A glycine sits partway along a long helix of the pollen allergen Bet v 1-D/H, leaving a gap among larger side chains where a binder can come close. This allergen is our target, and the binder is a nanobody. All structures and binding effects here come from prediction, not from laboratory experiments.

The target sequence is: MVAGVLTQEFTSTVSVDRLWKAGVDDAHNLLPTLLPHIISSIEVLQGSGGPGTLKKFTFTNAETDYKHLTDRVDVYDAPNHIFKHSVIEGGLIGTKLKSYGFEVKVEAAEGGCLIKMKVEYDSIDGGFPTEEEAEKIIGEVVGMTKAVEGHLLANPGAYN

The starting nanobody is: QVQLQESGGGLVQPGGSLRLSCSASGSSFGFLPLGWYRQALGKQRELVANIDILGNIDYIDSVKGRFTISRDNAKNMVYLQMNSLKPEDTAVYFCNAEQWGSSSTSGPRDYWGQGTQVTVSS

Numbering is sequential along each chain, with no antibody numbering scheme. The nanobody's CDR1 and CDR2 loops lie on the helix around that glycine, Gly143, while CDR3 reaches a neighboring strand at the target's Gln8. Every mutation is in the nanobody, and each design is compared with the reference, the best design so far.

Under Phe31Leu and Leu54Val, predicted affinity for the target goes up. In CDR1, Leu31 keeps the phenylalanine's contacts with the target's Ile38, Glu140, Gly143 and Met144, and adds Leu35. In CDR2, Val54 still rests on the target's Leu34, Ala147 and Gly150. Nearby, the binder's Ile53 gains Lys146 and its Asn56 hydrogen-bonds to the Gly150 backbone. Smaller hydrophobic side chains may let the loops settle closer, though neither mutation can be credited alone. This becomes the reference.

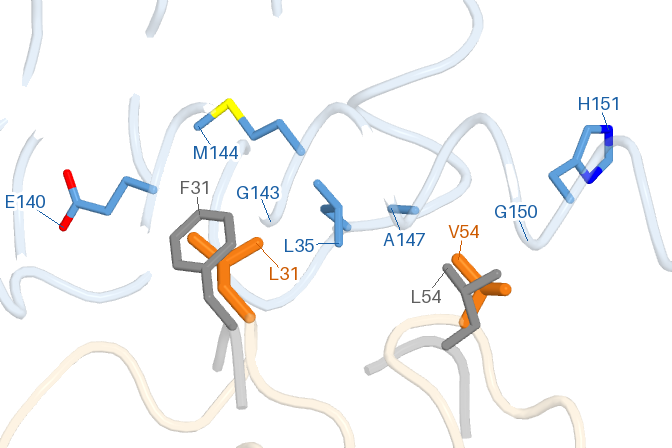
Phe31Leu and Leu54Val near the target's Leu35, Met144 and Ala147, with old side chains gray, new ones orange and target residues blue. In every panel, a dashed line is a polar contact in that particular model; the description keeps to bonds found in a majority of the models.

The modeled grip of the Ser28Asn, Tyr111Lys variant tightens. Ser28 in CDR1 hydrogen-bonds to the target's Glu63 and Glu140, whereas Asn28 lies against Lys136 and bonds to its backbone. In CDR3, Tyr111 only grazes the target's Glu135, and Lys111 finds no lasting partner. The new bond may help, as may added positive charge near an acidic surface. Both mutations carry forward.

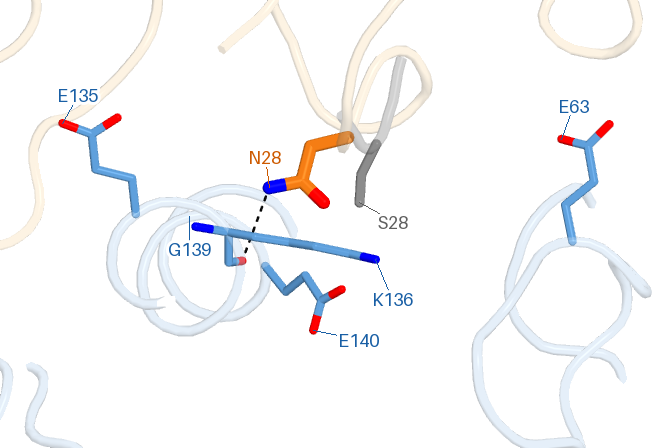
Ser28Asn among the target's Glu63, Lys136 and Glu140.

The Gly30Arg, Ile53Arg variant's predicted grip is far looser than before. No reliable pose emerges. In the reference, the backbone of Gly30 bonds to the target's His37, and Ile53 covers Gly143, Lys146 and Ala147. Arginines may be too bulky here, and one would bring positive charge beside Lys146.

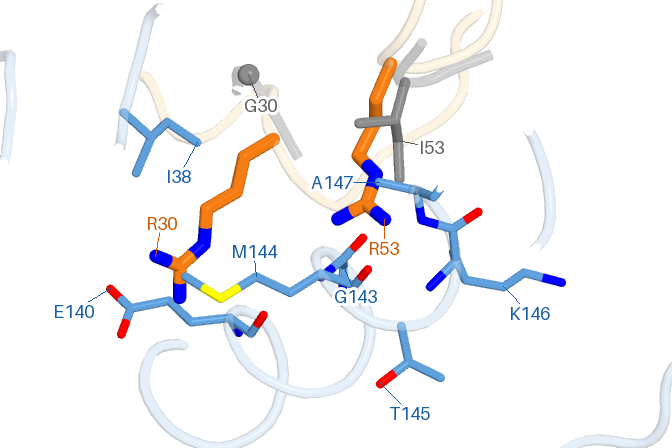
Gly30Arg and Ile53Arg overlaid on the reference pose, near the target's Ile38, Gly143 and Lys146.

Modeled next are Asn28Thr and Ser106Gly, which appear to impair binding severely. The complex cannot be placed with confidence. Threonine may be too short to copy Asn28's bond to the target's Lys136, and glycine may make CDR3 too flexible where the Ser106 backbone bonds to the target's Gln8.

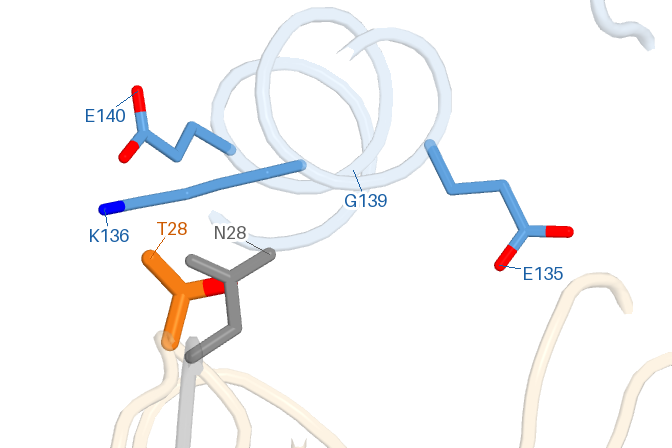
Asn28Thr beside the target's Lys136 and Glu140.

Against the target, Ser27Tyr with Gly101Ser makes for a better predicted binder. Ser27 in CDR1 touches only the target's Lys136, but Tyr27 spreads across Glu132, Glu135 and Lys136 and hydrogen-bonds to Glu135. Tyrosine suits such a surface, since its ring can cover the carbon stems of charged side chains while its hydroxyl meets their tips. Ser101 keeps the glycine's backbone bond to the target's Gln8, so tyrosine seems the likelier contributor. Both enter the reference.

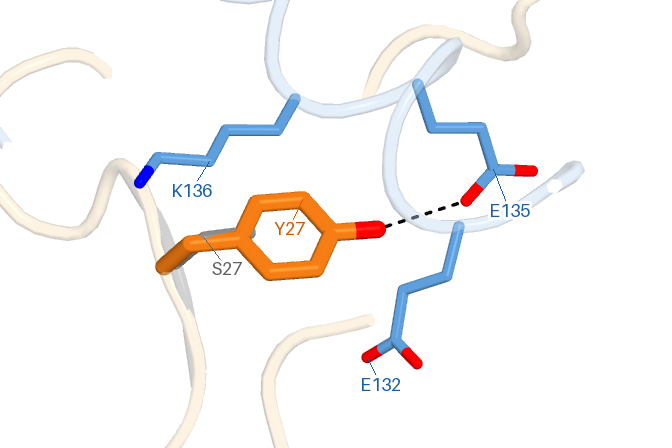
Ser27Tyr with the target's Glu132, Glu135 and Lys136.

Our model suggests that Tyr27Ser with Val54Phe greatly hinders recognition of the target. Ser27 holds none of the tyrosine's contacts. Phe54 meets the same partners as valine, but Ile53 loses the target's Gly143 and Lys146, and Asn56 loses its bond to Gly150. The larger ring may prop CDR2 away from the helix.

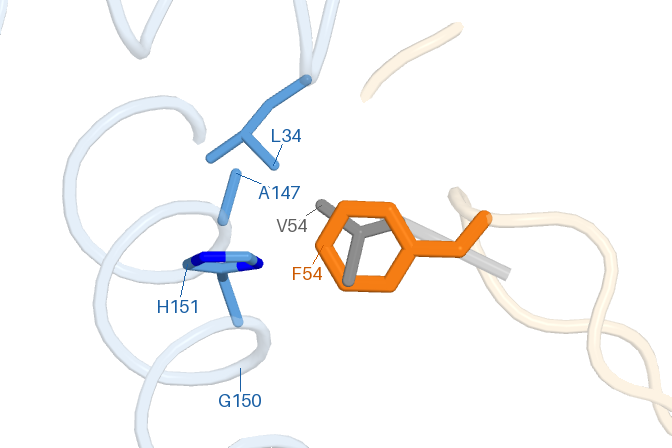
Val54Phe beside the target's Leu34, Ala147 and Gly150.

Under Ile53Leu and Trp100Gln, expected affinity drops sharply. The model finds no convincing pose. Trp100 in CDR3 normally lies on the target's Gln8, Phe10 and Val142, a largely hydrophobic patch that glutamine would probably cover poorly. Leucine's different branching could also matter at position 53.

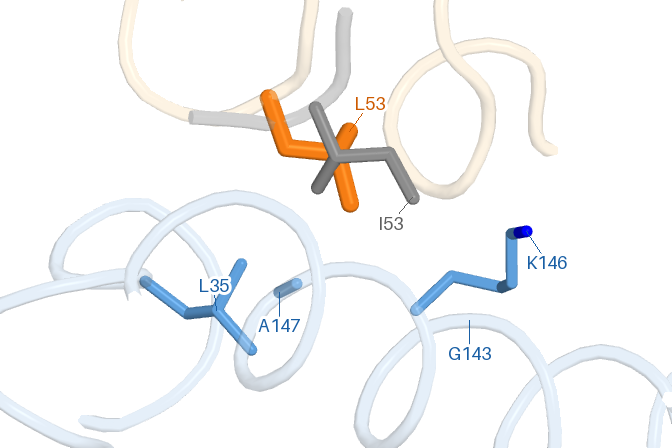
Ile53Leu overlaid on the reference pose, by the target's Gly143, Lys146 and Ala147.

The predicted grip of the Asn56Phe, Ser104Thr variant loosens greatly. Phenylalanine cannot donate Asn56's hydrogen bond to the target's Gly150 backbone and finds no stable contact instead. In CDR3, Thr104 merely brushes the target's Gln8, to which the Ser104 backbone is bonded in the reference. Either loss could be responsible.

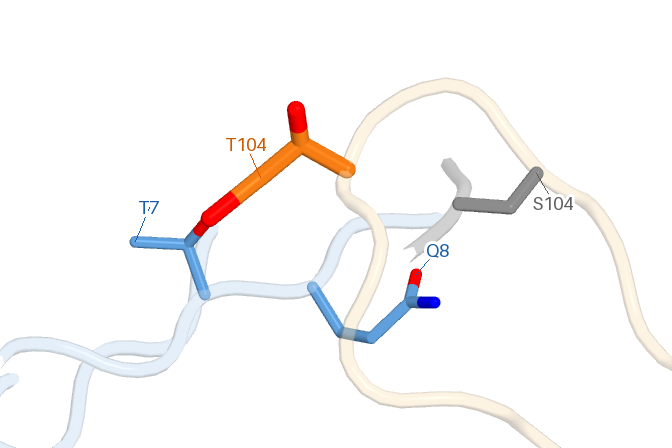
Ser104Thr near the target's Thr7 and Gln8, with the reference overlaid on the new pose.

The Leu31Ser, Trp100His variant's computed grip is much looser than before. No trustworthy pose remains. Both replacements are smaller and more polar, so they probably leave the target's hydrophobic patches around Met144 and Phe10 poorly covered.

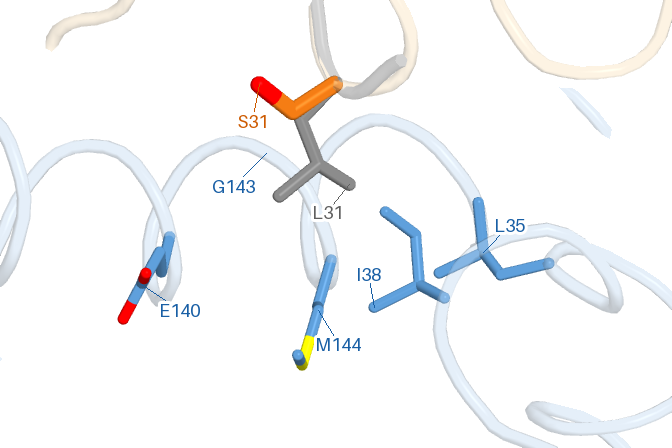
Leu31Ser overlaid on the reference pose, facing the target's Leu35, Ile38 and Met144.

What is modeled in this case is Leu31Trp with Asp52His, and the pair appears to weaken binding greatly. Trp31 keeps most of leucine's partners but misses the target's Leu35. Asp52 in CDR2 only skims the target's Gly150, and His52 has no consistent contact. The binder's Arg109 gains a salt bridge to Glu135, but Tyr27 loses both Glu132 and Glu135, suggesting that the bulky ring shifts CDR1.

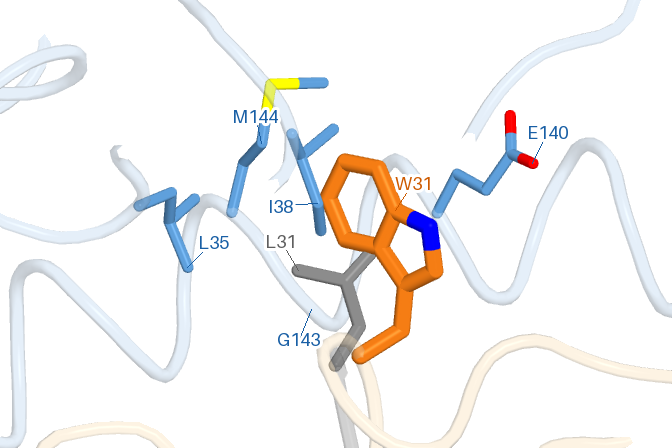
Leu31Trp among the target's Leu35, Ile38, Glu140 and Met144.

Asp52Gln with Trp100Lys makes for a far worse binder in the prediction. Its pose is uncertain. Position 52 has little contact to lose, so suspicion falls on the lysine, which replaces a broad ring with a charged chain near the target's Phe10, Val142 and Lys146.

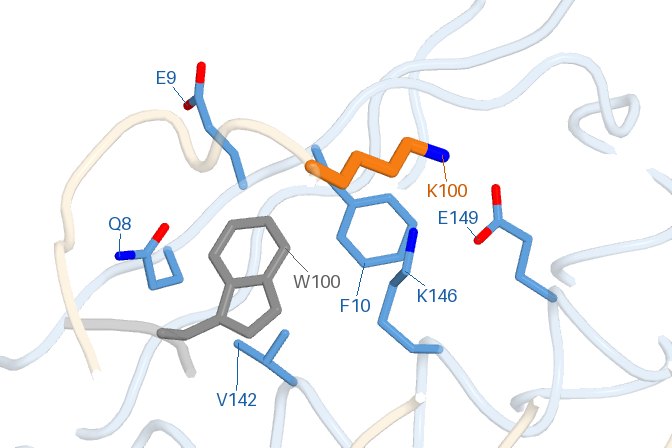
Trp100Lys overlaid on the reference pose, near the target's Phe10, Val142 and Lys146.

Our model suggests that Asn28Val with Gly30Asn strongly hinders recognition. Valine has no polar group to replace Asn28's bond to the target's Lys136 backbone. Asn30 keeps the backbone bond to the target's His37 and also leans on it. Meanwhile Ile53 trades Gly143 and Lys146 for Leu35 and His37, as though the nanobody has slid.

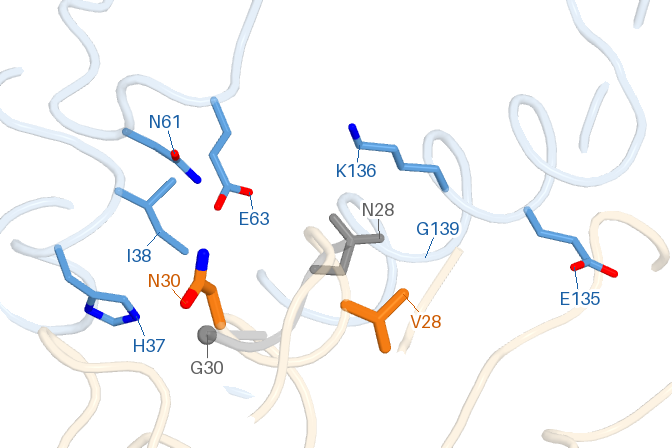
Asn28Val and Gly30Asn near the target's His37, Glu63 and Lys136.

Under Leu31Ile and Ser102Gly, modeled affinity falls steeply. Isoleucine, which branches nearer the backbone than leucine, loses the target's Leu35 and Met144. In CDR3, Gly102 gives up serine's packing on the target's Ala134 and Glu135 for a backbone bond to Thr7. Ile53 again drifts off Gly143 and Lys146. Shape may matter as much as hydrophobicity at position 31.

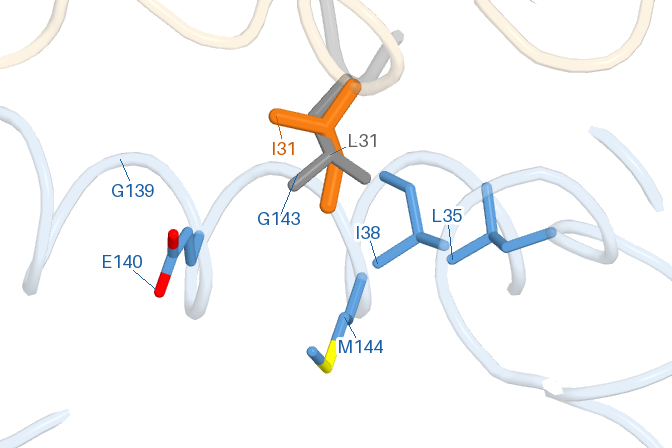
Leu31Ile facing the target's Leu35, Ile38 and Met144.

The expected grip of the Leu31Ala, Ile53Asn variant loosens drastically. There is no dependable pose to inspect. Both mutations remove hydrophobic surface beside the target's Gly143, where close packing presumably depends on the binder's side chains.

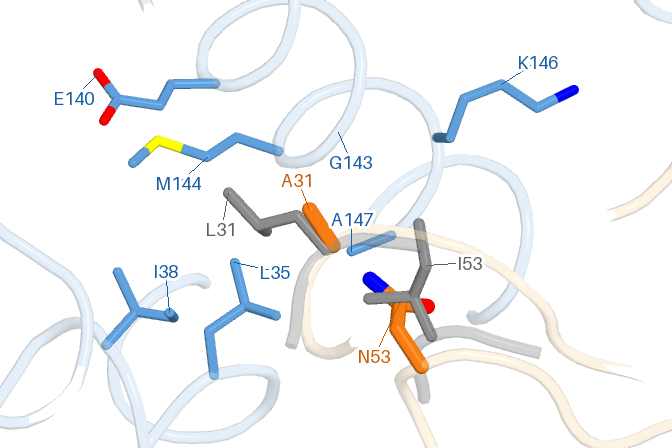
Leu31Ala and Ile53Asn overlaid on the reference pose, around the target's Gly143, Met144 and Ala147.

The Tyr27Ser, Trp100Phe variant's predicted grip is far looser than before. Ser27 retains only the target's Lys136. Phe100 keeps Gln8 and Val142 and picks up Lys146, but no longer reaches Phe10. A salt bridge from the binder's Arg109 to Glu135 evidently does not make up for the losses.

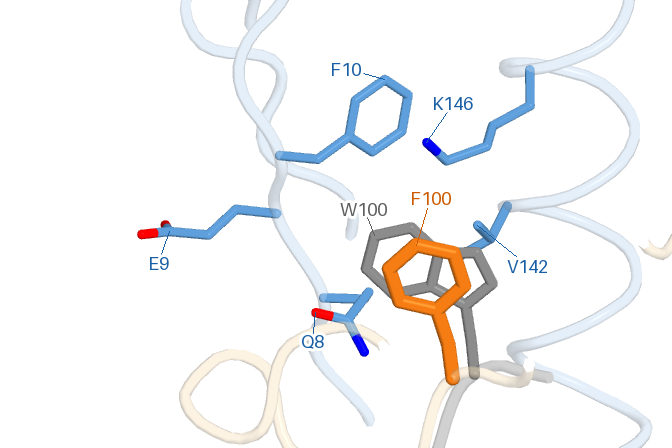
Trp100Phe among the target's Gln8, Phe10, Val142 and Lys146.

The best design overall therefore carries Ser27Tyr, Ser28Asn, Phe31Leu, Leu54Val, Gly101Ser and Tyr111Lys. It is predicted to bind far better than the start, with a confidently modeled interface.

Its sequence is: QVQLQESGGGLVQPGGSLRLSCSASGYNFGLLPLGWYRQALGKQRELVANIDIVGNIDYIDSVKGRFTISRDNAKNMVYLQMNSLKPEDTAVYFCNAEQWSSSSTSGPRDKWGQGTQVTVSS

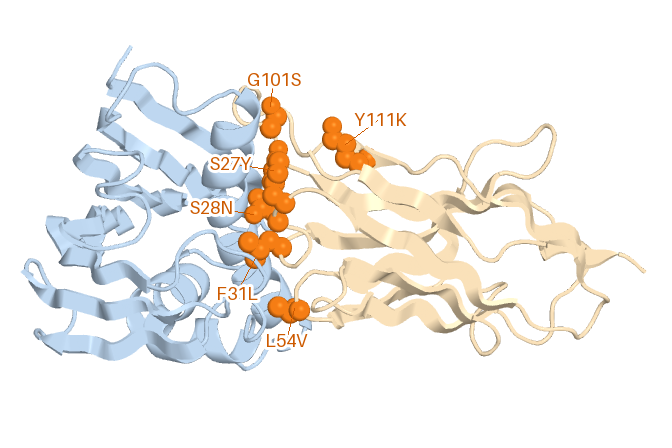
The final complex, with the target pale blue, the binder pale orange and side chains that differ from the start as orange spheres.

Because the mutations come in pairs, preferences at single positions remain inferences. The predictions favor a fitted hydrophobic core on the binder: Leu31 against the target's Leu35, Ile38 and Met144, Ile53 over Gly143 and Ala147, a compact Val54 by Leu34, and the broad ring of Trp100 on Phe10 and Val142. Around that core, they favor Tyr27 across the target's Glu132, Glu135 and Lys136, Asn28 and Asn56 bonded to the helix backbone, Gly30 beside His37, and small CDR3 serines whose backbone can meet Gln8. They argue against polar or charged residues in the core, larger rings at positions 31 and 54, shrinking Tyr27 or Trp100, and assuming that a similar side chain will fit equally well.